# Walking an antibody across a CadC family regulator

An arginine sits in a loop between two helices of the target, a CadC family transcriptional regulator, with two acidic residues directly after it. The binder is an antibody Fv that covers this loop and the nearby helices. All structures and binding outcomes here are computed predictions, not laboratory measurements.

Target: MTKIISLKNCSEESIVKVKKYEEMDCGILAILNKHPTPIWDIWLKYRDEVKGIEVIDRRMQSLRKKGLVANIAGKGWVRV

Starting antibody: VH: EVQLVQSGAEVKKPGSSVKVSCKASGYTFTHRSFHWVRQAPGQSLEWIGYISRLLGETDYNQKFKNRATLTVDNPTNTAYMELSSLRSEDTAFYYCVNREYLSYYWGQGTLVTVSS VL: DIQLTQSPSTLSASVGDRVTITCRASESIRFEKYNLLTWFQQKPGKAPKLLMYAADKLASGVPSRFSGSGSGTEFTLTISSLQPDDFATYYCQQEYNYPLSFGQGTKVEVK

In silico complex, binder last:
Amino acid sequence: MTKIISLKNCSEESIVKVKKYEEMDCGILAILNKHPTPIWDIWLKYRDEVKGIEVIDRRMQSLRKKGLVANIAGKGWVRV
Amino acid sequence: EVQLVQSGAEVKKPGSSVKVSCKASGYTFTHRSFHWVRQAPGQSLEWIGYISRLLGETDYNQKFKNRATLTVDNPTNTAYMELSSLRSEDTAFYYCVNREYLSYYWGQGTLVTVSS
Amino acid sequence: DIQLTQSPSTLSASVGDRVTITCRASESIRFEKYNLLTWFQQKPGKAPKLLMYAADKLASGVPSRFSGSGSGTEFTLTISSLQPDDFATYYCQQEYNYPLSFGQGTKVEVK
Repeated sequence: MTKIISLKNCSEESIVKVKKYEEMDCGILAILNKHPTPIWDIWLKYRDEVKGIEVIDRRMQSLRKKGLVANIAGKGWVRV
Repeated sequence: EVQLVQSGAEVKKPGSSVKVSCKASGYTFTHRSFHWVRQAPGQSLEWIGYISRLLGETDYNQKFKNRATLTVDNPTNTAYMELSSLRSEDTAFYYCVNREYLSYYWGQGTLVTVSS
Repeated sequence: DIQLTQSPSTLSASVGDRVTITCRASESIRFEKYNLLTWFQQKPGKAPKLLMYAADKLASGVPSRFSGSGSGTEFTLTISSLQPDDFATYYCQQEYNYPLSFGQGTKVEVK
């Protein structure tokens, strides 16, 4: 589940960015399951929405910090 | 099957603007971006920028940042590339490109000739 | 920004020859085990066609005489036995980071 972020003090540009990543994060969570998904497959789905593969990696790290996904070393990401 | 059909060739004077269209067909609505790439005759490929269909987000090669404008009309599945303040160095074939998973779909190219 | 340099710029070859084209990136375009380098083939008057992706993976419908190798900053496209359909210009592209960029191309022409 994507964490709700307060937009009370955000600029309109910041609000658009938060909404974009919420939608992408939800989409990523929807394709993940108990079987590891390599970051490559996530990137192929979203590469036209981000400036580089490192953005996808940052989203995965953010989701991991929220306790929603885990990384299986050498294999990929799973839904927690 | 995705097909990208671009507008026809254009001859322009220096200092004017050109707007090239790119109509996509053969697929349902998706979160695909339109990339634009140009190639001067006999030269290498040069990335101009992209526009995201979802949010209209754009990014440009710094070389074109102040002269190129990318837009999209989602109801017609048509992307547009406008280049202003044209110079002779802008004479090139302009391509729109979709990337879908591991497939790359290129438009047929639009020759823009800038001469006085 | 990531610059790609191809060599040679032009290559004269005969049908049946083994052809090797190199592409060097100004900085690593590898993320984990993945190399974000793409190869295109272009014939005169036509748009480029996808040939290889992820440096070493063959695009659908591309003959097995094409192969790719390399990692990080150094990459090679090889045609094991050149065929008449292979006389074309070849471009590498990096997809690691924006701005996307291309090598200057390698023209493979009849000897």

Numbering is sequential along each chain. Antibody residues are marked heavy or light, and unmarked residues belong to the target.

Initially that arginine, Arg47, meets heavy Arg99, Tyr101 and Tyr104 and light Glu95, while the light chain covers the target's Trp40, Trp43 and Ile53. Each trial modifies the parent sequence, the best design so far.

## Trial 1: lysine in place of heavy Tyr104

Predicted affinity is far lower. The tyrosine hydrogen-bonds to Arg47, whereas the variant cannot be placed reliably. Lysine probably trades that bond for repulsion between positive charges.

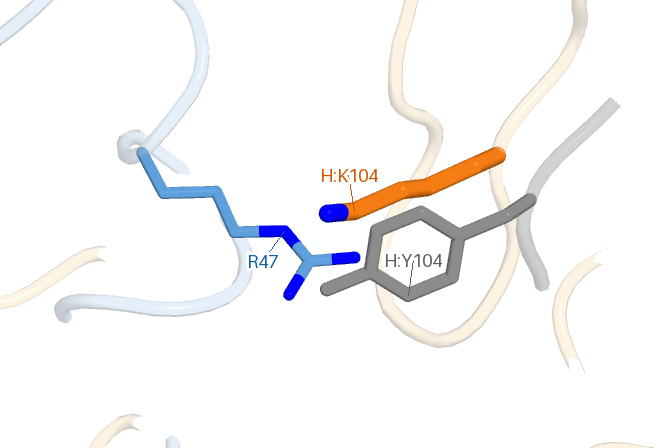
Lysine (orange) in place of heavy Tyr104 (gray), with target Arg47 (blue). Throughout, dashed lines are the polar contacts of just the one model drawn; the description keeps to bonds found in a majority of the models.

## Trial 2: isoleucine in place of heavy Ser33, serine of heavy Tyr101, valine of light Lys33

The variant scores below the parent sequence. Heavy Ile33 reaches Glu49 and Val50, the antibody shifts, and hydrogen bonds from heavy His35 to Asp48 and heavy Ser52 to Glu49 disappear. Heavy Ser101 keeps the backbone bond to Arg47 but loses Leu44, while light Val33 gives up only a glancing contact. Crowding and lost packing may both contribute.

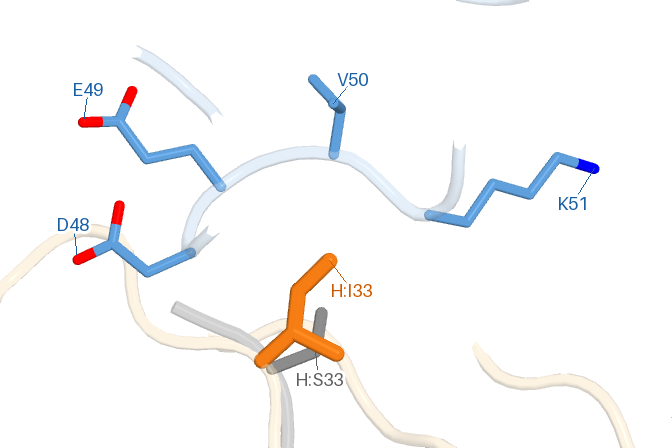
Isoleucine in place of heavy Ser33, with target Asp48, Glu49, Val50 and Lys51.

## Trial 3: alanine in place of heavy Ser33, arginine of light Glu32, isoleucine of light Leu36

These replacements are predicted to improve binding, and all are carried forward. In CDR-L1, light Arg32 forms a salt bridge with Asp57, where glutamate sets two negative charges together. Heavy Ala33 rests against Asp48 without serine's hydrogen bond, and light Ile36 retains Trp40, Trp43 and Ile53. The charge reversal is a plausible contributor, though untested alone.

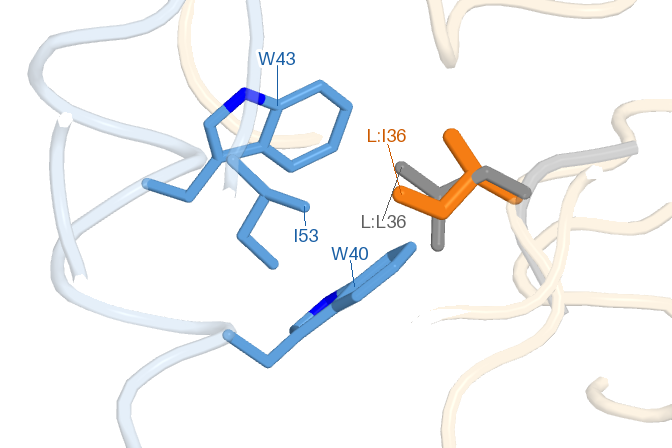
Isoleucine in place of light Leu36, with target Trp40, Trp43 and Ile53.

## Trial 4: tryptophan in place of heavy Arg32, arginine of heavy Tyr101, phenylalanine of heavy Leu102, leucine of light Tyr53

This set scores far below the parent sequence. Heavy Arg101 loses tyrosine's packing against Lys45 and adds positive charge near Arg47, which may be unfavorable. Heavy Phe102 keeps Leu44, while heavy Trp32 and light Leu53 only graze the target. The contacts do not fully explain so large a drop.

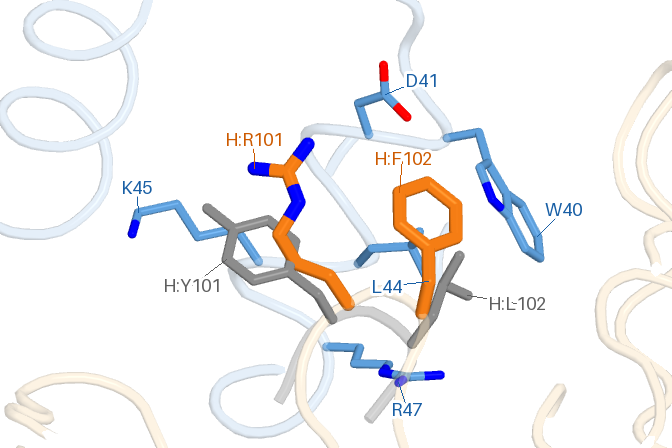
Arginine and phenylalanine in place of heavy Tyr101 and Leu102, with target Leu44, Lys45 and Arg47.

## Trial 5: proline in place of heavy Arg99

Proline is predicted to impair binding severely, and no dependable complex emerges. It cannot reproduce arginine's salt bridge to Asp48, and its ring may distort the CDR-H3 backbone.

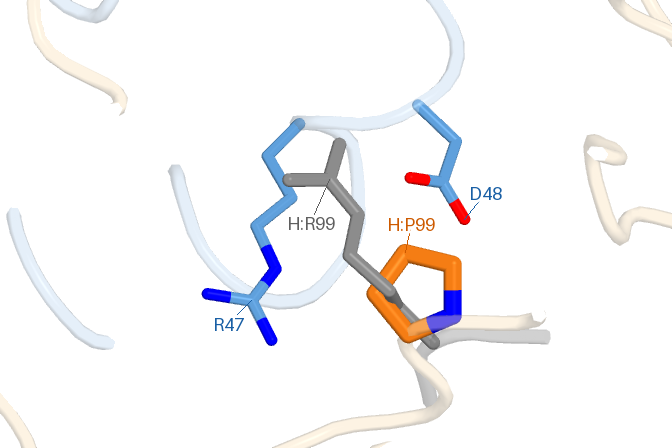
Proline in place of heavy Arg99, with target Arg47 and Asp48.

## Trial 6: leucine in place of heavy Ala33, glycine of heavy Ser52, isoleucine of heavy Arg99, proline of light Tyr98

Predicted affinity is much lower. Heavy Leu33 meets Glu49 and Val50, and heavy Gly52 has no stable partner. Heavy Ile99 still touches Arg47, and light Pro98 still touches Lys51. Asp48 loses its salt bridge and its bond to heavy His35, but no single replacement can be blamed.

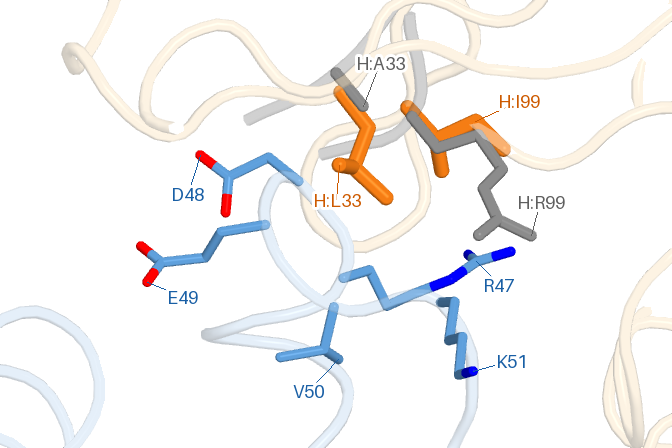
Leucine and isoleucine in place of heavy Ala33 and Arg99, with target Arg47 through Lys51.

## Trial 7: tyrosine in place of heavy Ala33, aspartate of heavy Tyr101, serine of light Ala54, aspartate of light Tyr96

The result scores far below the parent sequence, and its placement is uncertain. The original tyrosines cover Leu44, Lys45 and Glu54, and the alanines touch Asp48 and Trp40. The short aspartates probably forfeit packing, and light Asp96 may repel Glu54.

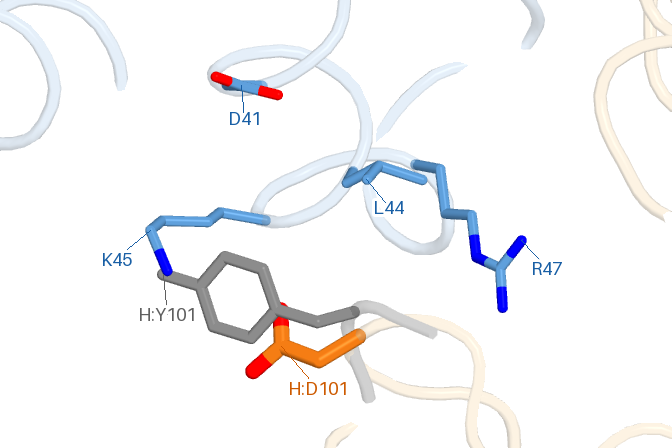
Aspartate in place of heavy Tyr101, with target Asp41, Leu44, Lys45 and Arg47.

## Trial 8: isoleucine in place of heavy Arg99

Predicted affinity is higher, and this becomes the parent sequence. Isoleucine only brushes Arg47 and Asp48, but it removes a positive charge beside Arg47. Heavy Arg32 takes over the salt bridge to Asp48 and bonds to the Lys45 backbone, so repulsion seems relieved while the acid stays paired. Trial 6 therefore probably suffers from its other replacements, alone or in combination.

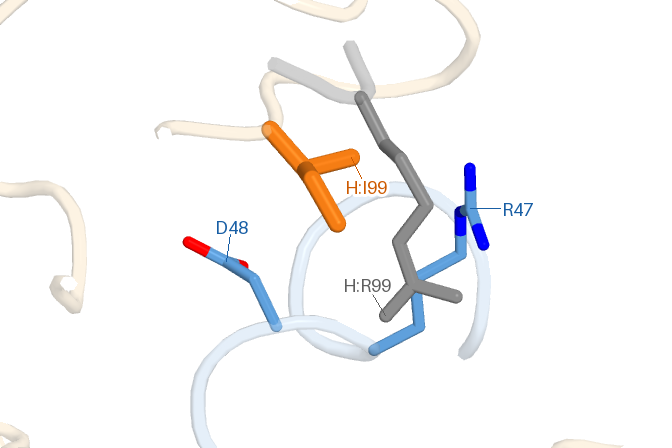
Isoleucine in place of heavy Arg99, with target Arg47 and Asp48.

## Trial 9: aspartate in place of heavy Leu54, glutamine of heavy Tyr104, aspartate of light Tyr96

Together these are predicted to impair binding greatly, leaving no trustworthy pose. Heavy Leu54 lies against Glu23, Met24, Tyr46 and Glu49, a partly acidic surface likely to repel aspartate. The tyrosines that bond to Arg47 and Glu54 are also gone.

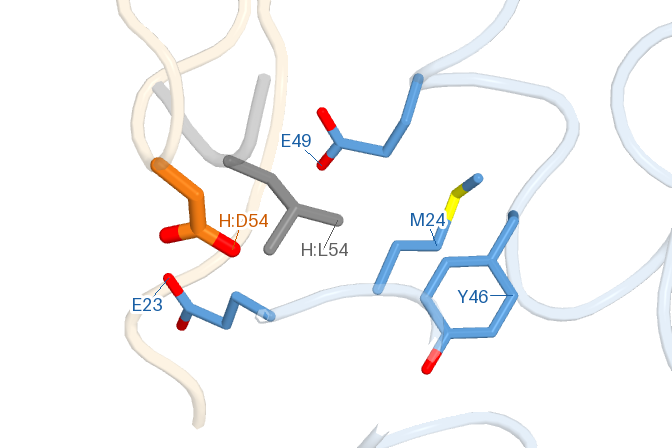
Aspartate in place of heavy Leu54, with target Glu23, Met24, Tyr46 and Glu49.

## Trial 10: glycine in place of both heavy Ala33 and heavy Ile99, tyrosine of heavy Glu100

The variant has far lower predicted affinity. The glycines make backbone bonds to Glu49 and Asp48, but alanine's packing against Glu49 disappears. Neither residue at heavy position 100 steadily contacts the target. Two glycines may leave the antibody loops too flexible.

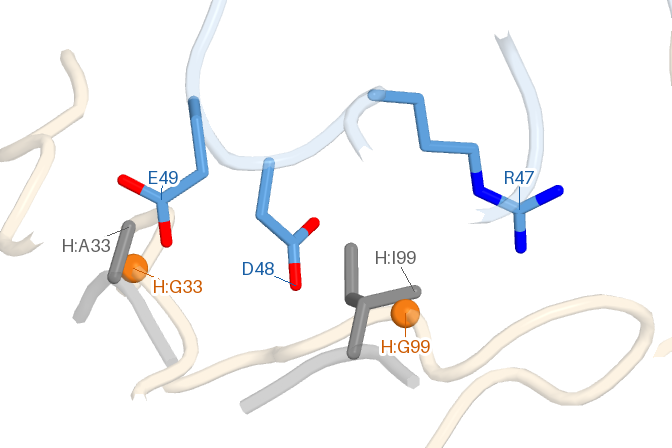
Glycines in place of heavy Ala33 and Ile99, with target Arg47, Asp48 and Glu49.

## Trial 11: isoleucine in place of both heavy Ala33 and heavy Leu54, valine of heavy Tyr104, methionine of light Phe31

This combination scores far below the parent sequence and yields no reliable arrangement. Valine cannot supply tyrosine's hydrogen bond to Arg47, heavy Ile33 may crowd the target loop, and methionine removes a ring from Ile53, Glu54 and Asp57. The effects cannot be separated.

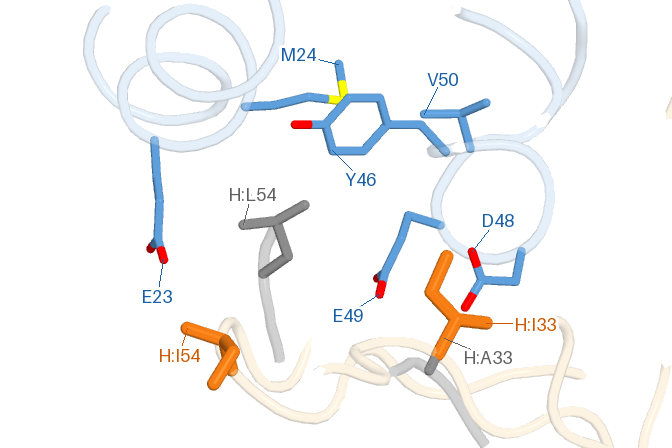
Isoleucines in place of heavy Ala33 and Leu54, with target Glu23, Met24, Tyr46, Asp48 and Glu49.

## Trial 12: isoleucine in place of heavy Leu55, leucine of light Ile36, arginine of light Asn97, histidine of light Tyr98

The design scores above the parent sequence, and all four replacements are kept. Heavy Ile55 adds Lys20 and Val50 to existing contacts with Tyr21 and Met24. Light Leu36, the starting residue, regains Trp43. Light His98 keeps the bond to the Val50 backbone and adds a backbone bond with Lys51, while light Arg97 stays peripheral. Broader packing may outweigh the lost salt bridge from heavy Asp59 to Lys51.

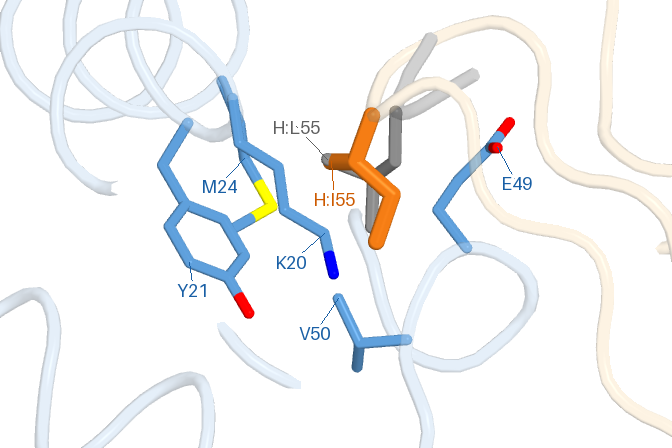
Isoleucine in place of heavy Leu55, with target Lys20, Tyr21, Met24 and Val50.

## Trial 13: phenylalanine in place of heavy Tyr50

Predicted affinity is about unchanged, so tyrosine stays. The ring still covers Asp48, Glu49 and Val50. The hydroxyl's bond to the Glu49 backbone seems dispensable, or is offset by a new salt bridge from heavy Glu57 to Lys51.

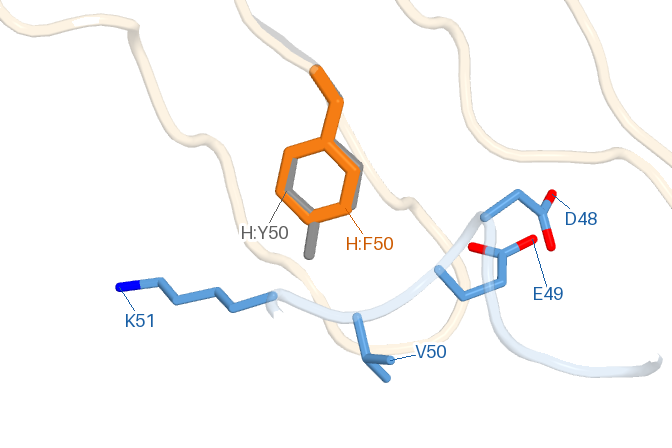
Phenylalanine in place of heavy Tyr50, with target Asp48 through Lys51.

## Trial 14: histidine in place of heavy Ser52

This replacement is predicted to impair binding. Serine bonds to both the backbone and side chain of Glu49. Histidine reaches Lys20 but keeps only the side-chain bond, and heavy Ala33 also loses its bond to Glu49. The ring appears too bulky for this close fit.

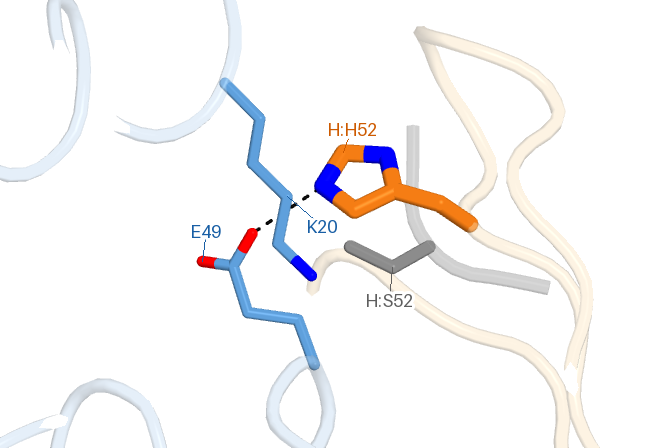
Histidine in place of heavy Ser52, with target Lys20 and Glu49.

## Trial 15: isoleucine in place of heavy Leu54, glutamine of heavy Glu57, leucine of light Tyr96

Predicted affinity is far lower. Heavy Ile54 loses most of leucine's packing, perhaps because it branches nearer the backbone. Neutral heavy Gln57 touches Lys20 without a salt bridge, and light Leu96 loses the Glu54 hydrogen bond and close contact with Ile53. Any of these could matter.

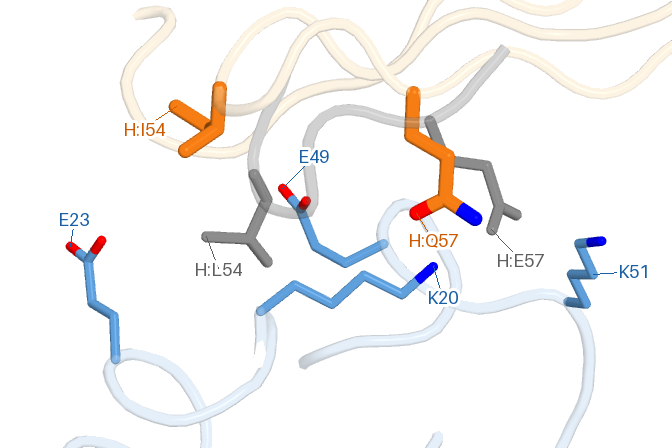
Isoleucine and glutamine in place of heavy Leu54 and Glu57, with target Lys20, Glu23, Glu49 and Lys51.

## Trial 16: glutamate in place of heavy Ser52, histidine of light Arg32, methionine of light Ala54, phenylalanine of light Tyr96

The set is predicted to impair binding sharply. Heavy Glu52 puts negative charge beside Glu49, light His32 loses the Asp57 salt bridge, and light Phe96 lacks the hydroxyl that bonds to Glu54. Light Met54 still meets Trp40. Poorer pairing with the target's acids is a likely explanation.

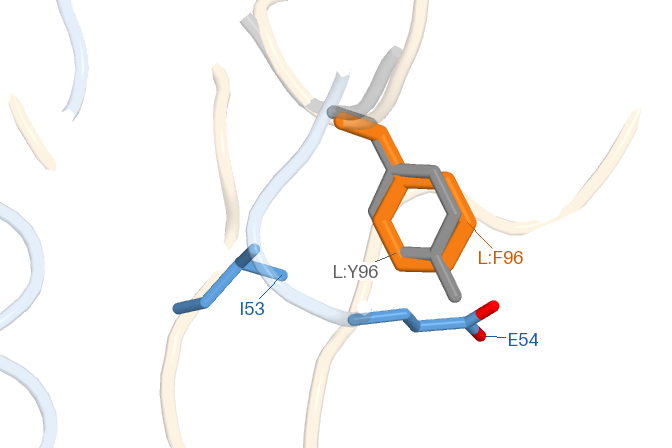
Phenylalanine in place of light Tyr96, with target Ile53 and Glu54.

## The resulting design

The best design comes from trial 12. It scores far above the start and has a confidently predicted interface. Its new residues are heavy Ala33, Ile55 and Ile99 and light Arg32, Arg97 and His98.

Final antibody: VH: EVQLVQSGAEVKKPGSSVKVSCKASGYTFTHRAFHWVRQAPGQSLEWIGYISRLIGETDYNQKFKNRATLTVDNPTNTAYMELSSLRSEDTAFYYCVNIEYLSYYWGQGTLVTVSS VL: DIQLTQSPSTLSASVGDRVTITCRASESIRFRKYNLLTWFQQKPGKAPKLLMYAADKLASGVPSRFSGSGSGTEFTLTISSLQPDDFATYYCQQEYRHPLSFGQGTKVEVK

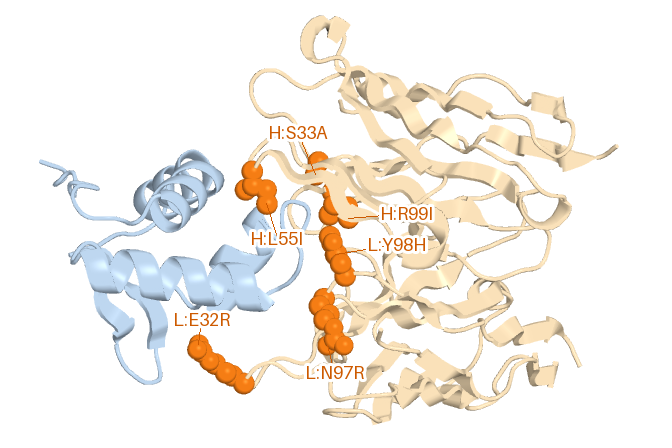
The final complex, with the target pale blue, the antibody pale orange and side chains that differ from the start as orange spheres.

## What this target wants from a binder

Single replacements give the clearest guidance. The predictions favor heavy Tyr104 bonding to Arg47, uncharged isoleucine at heavy 99, and a small hydroxyl side chain at heavy 52 for Glu49. Either tyrosine or phenylalanine serves at heavy 50.

Combined replacements and modelled contacts suggest the rest. They favor opposite charges: heavy Arg32 for Asp48 and Glu49, light Arg32 for Asp57, light Glu95 for Arg47, and heavy Glu57 for Lys20. They also favor heavy Leu54 and Ile55 around target Met24, an aliphatic side chain at light 36 against the tryptophans, heavy Tyr101 over Leu44, and light Tyr96 bonding to Glu54.

The predictions argue against positive charge near Arg47, acids facing Glu49, Glu54 or Asp57, proline at heavy 99, and bulk at heavy 52 or, less certainly, heavy 33.